Interviewer: The target is a KfrB domain-containing protein from Burkholderiales: MDRWTENEFQRVARTTRISTRTLDACKDVLVDGMSNMAAAAKHKMFAPQISRAVTTLREKQAEQMKFASIRKESDEMMQYIASEVARHLFGQEFETTLAQPGCSYEGPVVVQSKGYLVQKVGRGGVLHNVAAFDNLPQLQQTLRIDYDAKGNLTGIAQVNPQEKSAKDLGR

The starting nanobody, numbered sequentially, is: QVQLVESGGGLVQAGGSLRLSCAASGFTDSNYLMAWYRQAPGKEREWVAAIRVDNGETKYADSVKGRFTISRDNAKNTVYLQMNSLKPEDTAVYYCYVLNLREYWGQGTQVTVSA

Co-folded model of the target and the binder:
């Protein structure tokens, strides 16, 4: 499919230095499916000017898609790295899961890495994206961390690490 | 205390090879993960390869699979990145990364791949 959405067009266009007038013509081509010649006539421009601008926009779109894929791969690796250090610390059966919307977690911070921290919760671990925090928790702090239904951090509080969670640590 | 010393960067033509080294010292145990990251001008720092210290398992970013090999000398606490079939897009500052309970970064070594 060669047609773009309006949102996709705007996301790509704002990363270029193409004039608003030329962008209006490019939008007719990329979003609305108009030919280069028809867009040139409509906007009183030369078709090669529009063709070059459309080519620039398509190149930028491809670049953005490549970078999005790299970011996703990098994020997955940051989760893996944090999880593997936790398994090294607590044994190969130690399971980690991503923090979920609408959930609350209580336990010590046991790993701090690029992108993620691991909180020990009971016999397993919870991966927290570090971007959710204004101030990163320190290692070995025992915390209660709360997320709302949309996945936003809504609460973080230090907890007394002693006997409060003896039931949770055991079971 | 913990120190990471990278070496092996330089200028190389496309299709060529380089071997990066990172000597890690000041660690009191062996339960950590070692990795390489890279950062090209104007880009975000991205992960390249990782190796588990305890069992030697490795992982690679898709962009380098089949061309780069991460390895470790257990006796020397040194990690290596063998980079083959280098491309201009591999041009970046390469950073050694070590994760124990917390992360440690090297100073970086420049790799430049000319067309």
């Amino acid at each position: 499919m060669d047609r773009w959405t309006e949102n996709e067009f705007q996301r790509v266009a704002r990363t270029t230095r193409i004039s608003t007038r030329t962008l209006d013509a490019c939008k007719d081509v990329l979003v609305d499916g108009m030919s280069n010649m028809a867009a040139a006539a409509k906007h009183k421009m030369f078709a090669p000017q529009i063709s070059r601008a459309v080519t620039t926009l398509r190149e930028k779109q491809a670049e953005q898609m490549k970078f999005a894929s790299i970011r996703k791969e990098s994020d997955e690796m940051m989760q893996y790295i944090a999880s593997e250090v936790a398994r090294h610390l607590f044994g190969q059966e130690f399971e980690t899961t991503l923090a979920q919307p609408g959930c609350s977690y209580e336990g010590p911070v046991v790993v701090q890495s690029k992108g993620y921290l691991v909180q020990k919760v009971g016999r397993g671990g919870v991966l927290h994206n570090v971007a959710a925090f204004d101030n990163l928790p320190q290692l070995q702090q025992t915390l209660r961390i709360d997320y709302d239904a949309k996945g936003n951090l809504t609460g973080i509080a230090q907890v007394n690490p002693q006997e409060k969670s003896a039931k949770d640590l055991g079971r | 205390q913990v120190q990471l010393v990278e070496s092996g960067g330089g200028l190389v033509q496309a299709g060529g090879s380089l071997r990066l080294s990172c000597a890690a010292s000041g660690f009191t145990d062996s339960n950590y993960l070692m990795a390489w990251y890279r950062q090209a001008p104007g880009k975000e720092r991205e992960w390249v390869a990782a190796i588990r210290v305890d069992n030697g398992e490795t992982k690679y970013a898709d962009s380098v699979k089949g061309r780069f090999t991460i390895s470790r000398d257990n006796a020397k606490n040194t990690v290596y990145l063998q980079m083959n079939s280098l491309k201009p897009e591999d041009t970046a500052v390469y950073y050694c990364y070590v994760l124990n309970l917390r992360e440690y970064w090297g100073q970086g070594t420049q790799v430049t791949v000319s067309a």

All structures and binding changes here are predictions, not measurements.

In which direction does the nanobody mutation K59W push predicted binding? This CDR2 lysine rests against target M77 and Y80.

Designer: Sharply downward. No reliable pose emerges, perhaps because a rigid indole cannot follow this helix surface as a flexible lysine can.

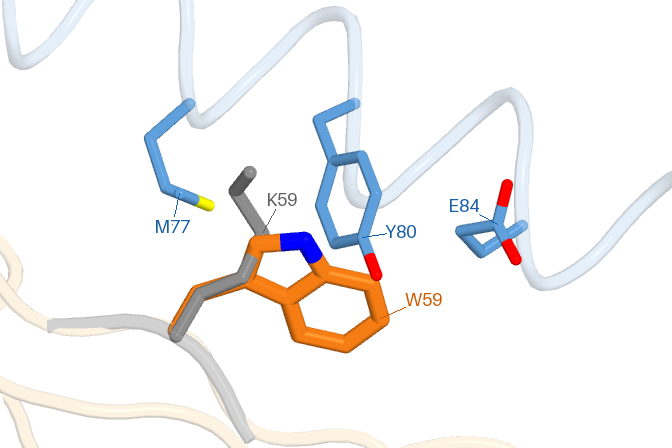
K59W overlaid on the earlier pose near M77, Y80 and E84, with the old side chain gray, the new orange and target residues blue. Throughout, dashed lines are the polar contacts of just the one model drawn; the discussion ignores those that don't recur across predictions.

Interviewer: R102, in CDR3, grazes target Q112 and L139. What does R102F do to the modelled strength of the complex?

Designer: Weakens it. Phenylalanine finds no stable partner, while binder Y37 loses target K114 and binder D54 loses target H88. An exposed position may favor something polar.

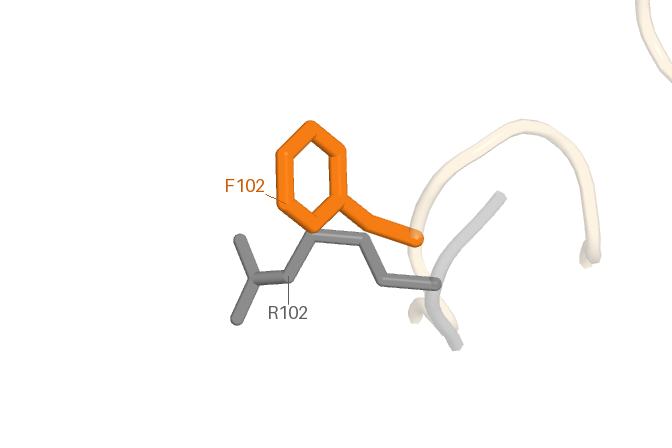
R102F, with the old binder overlaid on the new pose and no target residue close enough to draw.

Interviewer: CDR3's L99 nestles against target I81, V85 and S113. Is L99Y a predicted gain or loss?

Designer: Seemingly a large loss, with no dependable pose. This largely hydrophobic spot probably lacks room for an aromatic ring.

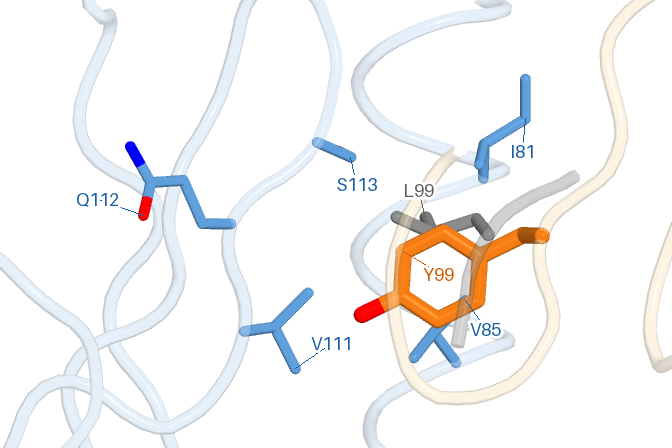
L99Y beside target I81, V85 and S113.

Interviewer: Would R102S with E103F be expected to mature affinity? R102 skims target Q112 and L139, while E103 touches target S113 and K114, hydrogen-bonding to the latter's backbone.

Designer: No, predicted affinity erodes. Serine keeps the faint contacts, and phenylalanine lies against Q112 and S113 without the hydrogen bond. Losing that bond may matter, but the two mutations' effects cannot be separated.

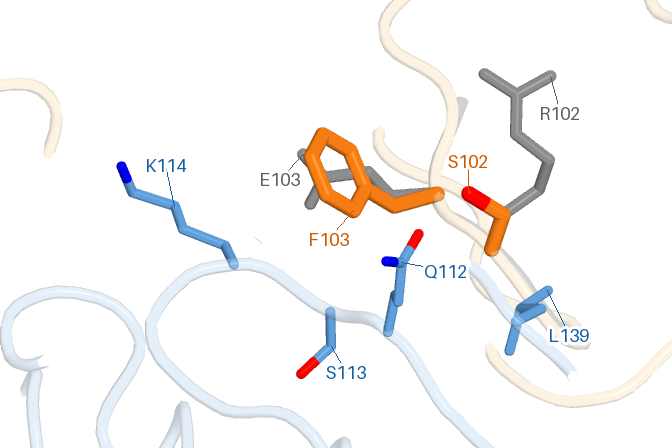
R102S and E103F near target Q112, S113, K114 and L139.

Interviewer: Which way does E103D push predicted binding? It shortens that same glutamate beside target S113 and K114.

Designer: Upward, so this candidate becomes the current lead. Aspartate keeps the K114 backbone bond and adds a backbone-to-backbone bond with target Q112, although binder D54 loses its hold on target H88. The shorter acid probably lets CDR3 sit closer to the target strand.

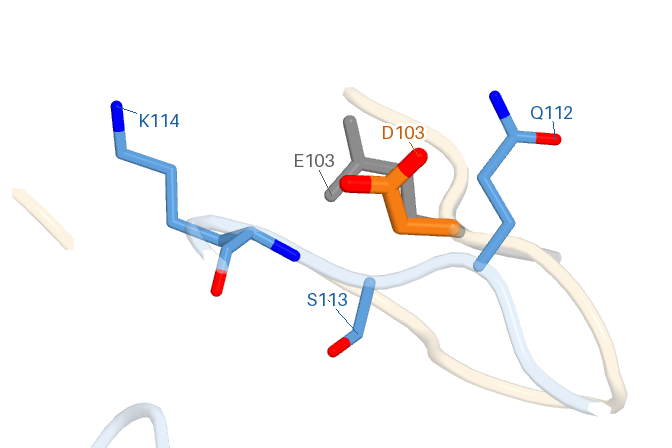
E103D beside target Q112, S113 and K114.

Interviewer: In the current lead, L99 touches target V85 and S113. What does L99F do to the modelled complex?

Designer: Weakens it greatly. The ring reaches target I81 and V85 but leaves S113, and binder Y32 loses target V85 and H88. As with tyrosine, bulk seems the problem.

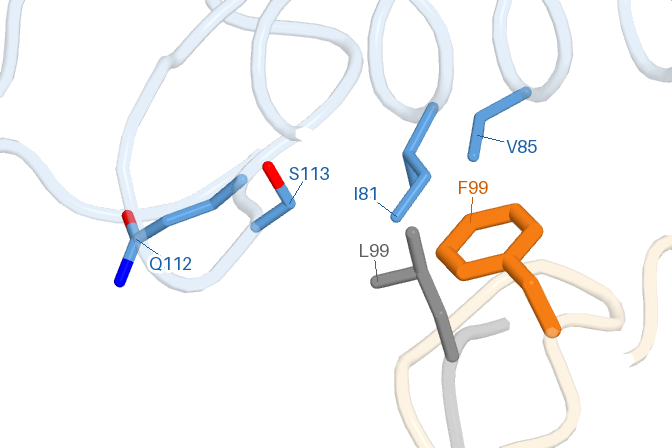
L99F among target I81, V85, Q112 and S113.

Interviewer: D54, in CDR2, now just brushes target H88, while D103 bonds to the backbone of target Q112 and K114. Is D54L with D103S a predicted gain or loss?

Designer: Seemingly a heavy loss, leaving the pose uncertain. Two negative charges disappear together, and either could matter.

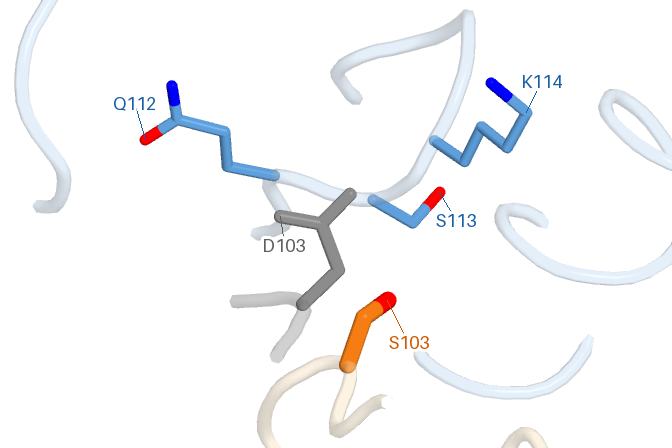
D103S beside target Q112, S113 and K114.

Interviewer: CDR3's Y97 touches target K114 and hydrogen-bonds to its backbone, and R102 rests on target L139. Would Y97R with R102Q count as affinity-maturing?

Designer: No, predicted affinity erodes severely, and no convincing pose forms. Arginine might repel K114, though the glutamine could contribute too.

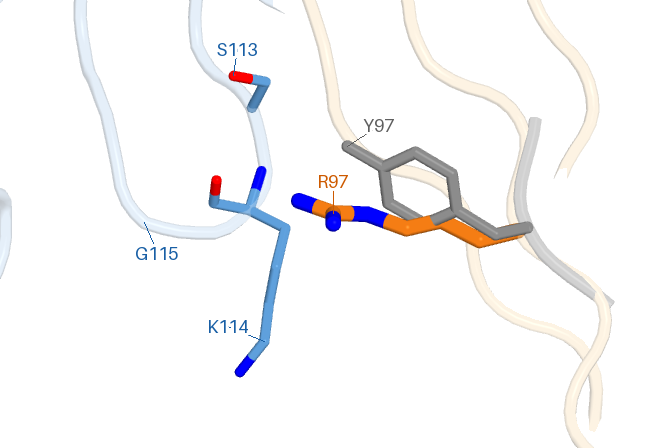
Y97R overlaid on the earlier pose near target S113, K114 and G115.

Interviewer: Where does L99A push predicted binding, trimming the leucine against target V85 and S113?

Designer: Nowhere much, so the current lead stays. Alanine only grazes target I81 and V85, while binder Y97 gains contact with I81, perhaps compensating. This position apparently tolerates shrinking better than growing.

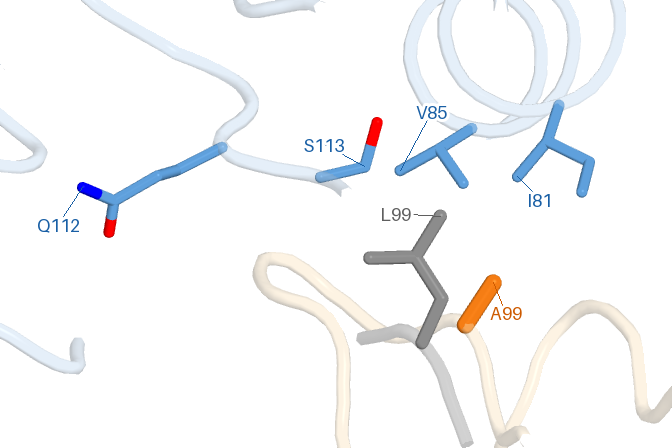
L99A near target I81, V85, Q112 and S113.

Interviewer: What does Y97W do to the modelled complex, replacing the tyrosine bonded to target K114's backbone?

Designer: Weakens it drastically, with no trustworthy pose. Tryptophan is wider and lacks the hydroxyl, so both fit and hydrogen bonding may suffer.

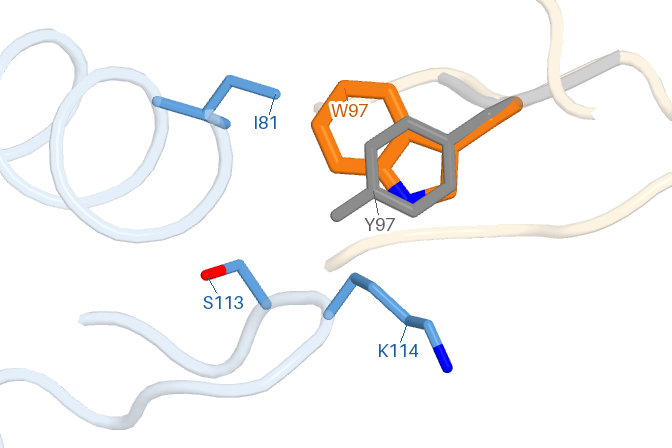
Y97W overlaid on the earlier pose near target I81, S113 and K114.

Interviewer: CDR1's L33 leans on target I81, and R102 on target L139. Is L33T with R102T a predicted gain or loss?

Designer: Seemingly a major loss, without a settled pose. Threonine may be too short and polar to cover I81, but neither mutation is isolated here.

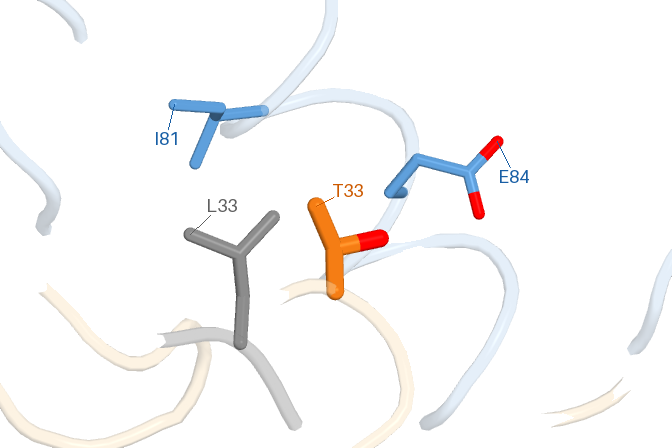
L33T near target I81 and E84.

Interviewer: Would D103S alone mature affinity? The aspartate touches target S113 and bonds to the backbone on either side.

Designer: No, predicted affinity erodes. Serine keeps all those contacts, so they do not explain it; the missing negative charge near target K114 might. Elsewhere, binder Y32 loses target V85 and H88, while binder N31 picks up H88.

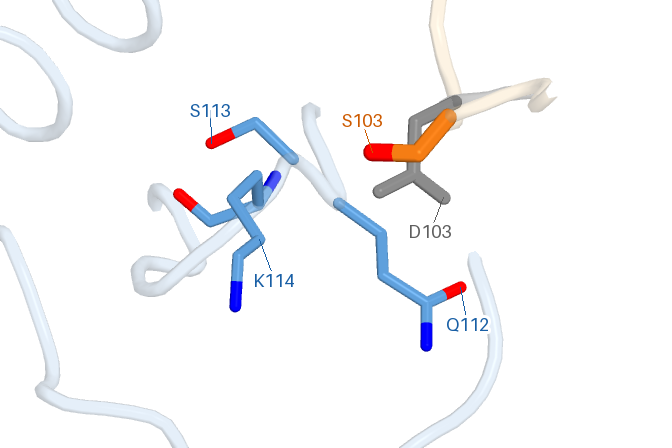
D103S alongside target Q112, S113 and K114.

Interviewer: CDR2's R52 forms a salt bridge with target E84. CDR3's L101 touches target L89 and pairs backbones with target Q112. Which way do R52K and L101R together push predicted binding?

Designer: Upward, and both join the current lead. Lysine keeps the salt bridge, while arginine preserves leucine's contacts and also reaches target L139. Binder Y32 gains L89 too. Arginine's long hydrocarbon stem plausibly spans both target leucines, though the credit belongs to the pair.

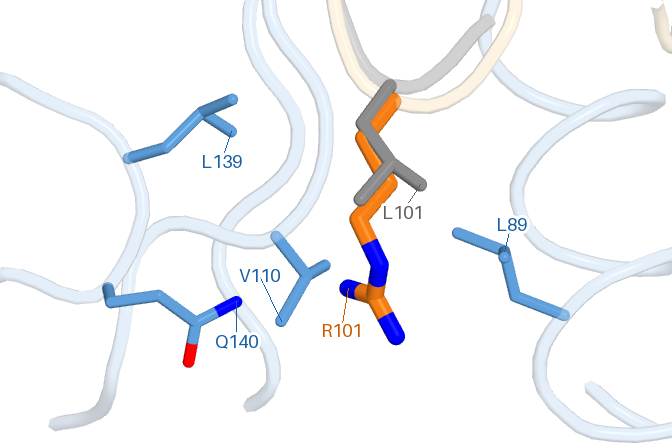
L101R near target L89, V110, L139 and Q140.

Interviewer: What does D103Y do to the modelled complex, replacing the acid bonded to target Q112 and K114?

Designer: Weakens it. Tyrosine lies along target Q112, S113 and K114, and binder R101 gains a bond to target V110's backbone, but the K114 hydrogen bond goes. Broader contact apparently cannot replace a short acid.

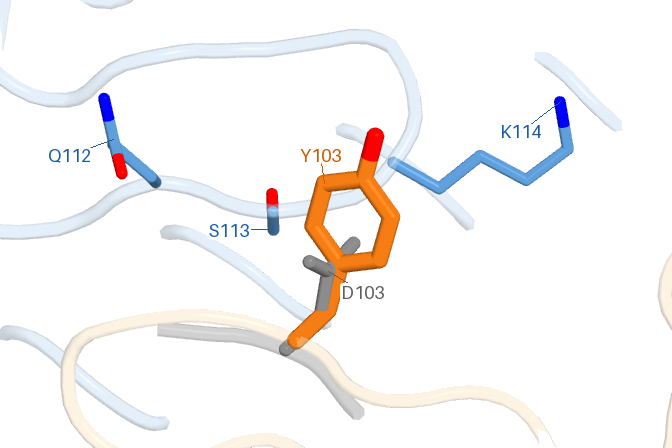
D103Y against target Q112, S113 and K114.

Interviewer: Is L33R with R102D a predicted gain or loss? The old residues contact target I81 and L139, respectively.

Designer: Seemingly a large loss. Arginine trades I81 for target E84, aspartate finds no lasting partner, and binder Y32 loses target V85, H88 and L89. Uncovering hydrophobic surface may be costly, but the share of each mutation is unclear.

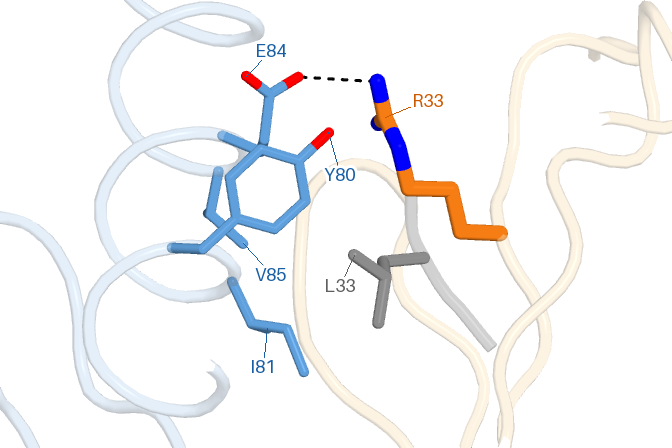
L33R near target Y80, I81, E84 and V85.

Interviewer: CDR3's N100 has only glancing contact with target V85. Would N100R be affinity-maturing?

Designer: Yes, predicted affinity matures, making this the current lead. Arginine merely skims target V85 and V111, which explains little. The interface shifts, however: binder L33 gains target Y80 and E84, and binder Y37 trades target K114 for M78, although binder Y32 loses target V85 and L89. The benefit may be indirect.

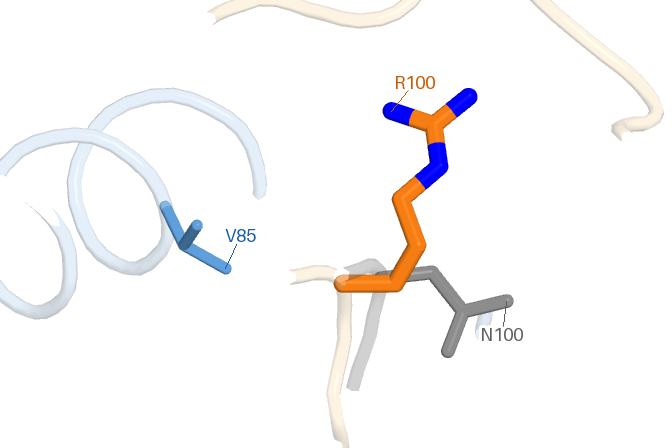
N100R near target V85.

Interviewer: In CDR1, D29 hydrogen-bonds to target H88, and L33 now covers target Y80, I81 and E84. Where do D29Q and L33M together push predicted binding?

Designer: Nowhere notable, so neither is kept. Glutamine only brushes H88, while methionine preserves leucine's contacts. A similar hydrophobic side chain seems acceptable at 33, though opposing effects could cancel.

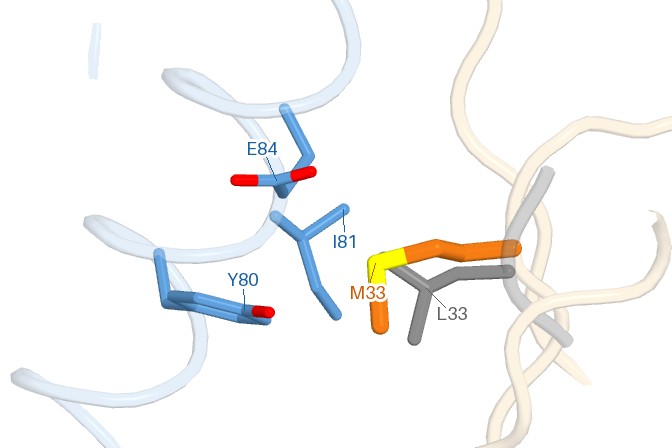
L33M against target Y80, I81 and E84.

Interviewer: What does D103G do to the modelled complex, removing the side chain beside target S113 and K114?

Designer: Weakens it. Only the backbone bond to target Q112 survives at this position. Binder Y37, Y97 and W105 gain contacts with K114, but binder L33 loses target Y80 and E84. Again the acid seems to matter, and glycine may also loosen the loop.

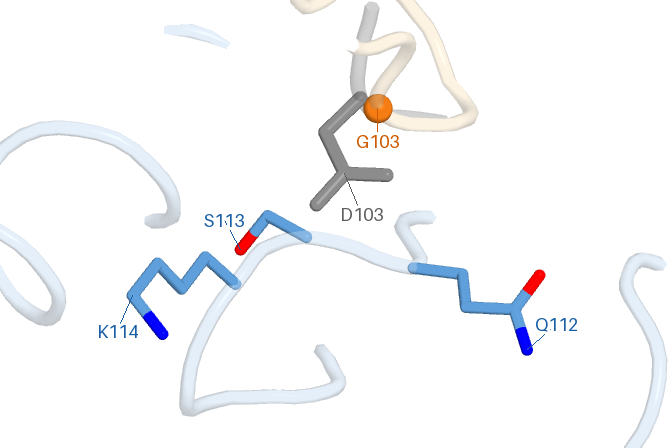
D103G beside target Q112, S113 and K114.

Interviewer: Which candidate is best overall?

Designer: The one carrying R52K, N100R, L101R and E103D. It has a confident modelled interface and is predicted to bind far better than the starting nanobody: QVQLVESGGGLVQAGGSLRLSCAASGFTDSNYLMAWYRQAPGKEREWVAAIKVDNGETKYADSVKGRFTISRDNAKNTVYLQMNSLKPEDTAVYYCYVLRRRDYWGQGTQVTVSA

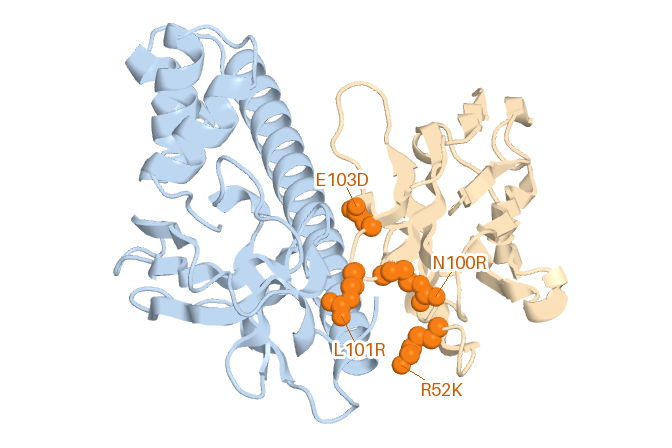
The final complex, with the target pale blue, the binder pale orange and side chains differing from the start as orange spheres.

Interviewer: What does this target want from a binder?

Designer: The predictions favor hydrophobic cover along its helix, combined with backbone pairing at its strand. On the helix, binder 33 suits leucine or probably methionine over target I81, and lysine at 59 lies across target M77 and Y80. Framework W47, Y37 and W105 cover target M77 and M78. A positive charge at binder 52 meets target E84, and binder E44 pairs with target R71.

In CDR3, the predictions favor tyrosine at 97, a modest aliphatic residue at 99, and arginine at 100 and 102. Arginine at 101, introduced alongside lysine at 52, spans target L89 and L139. Binder 101 and 103 both pair with target Q112's backbone, and aspartate is the preferred residue tried at 103, bonding to target K114's backbone.

They disfavor tryptophan at 59 or 97, aromatic rings at 99 or 102, and losing the acid at 103. Polar replacements at 33 also look risky, though they appear only in paired mutations.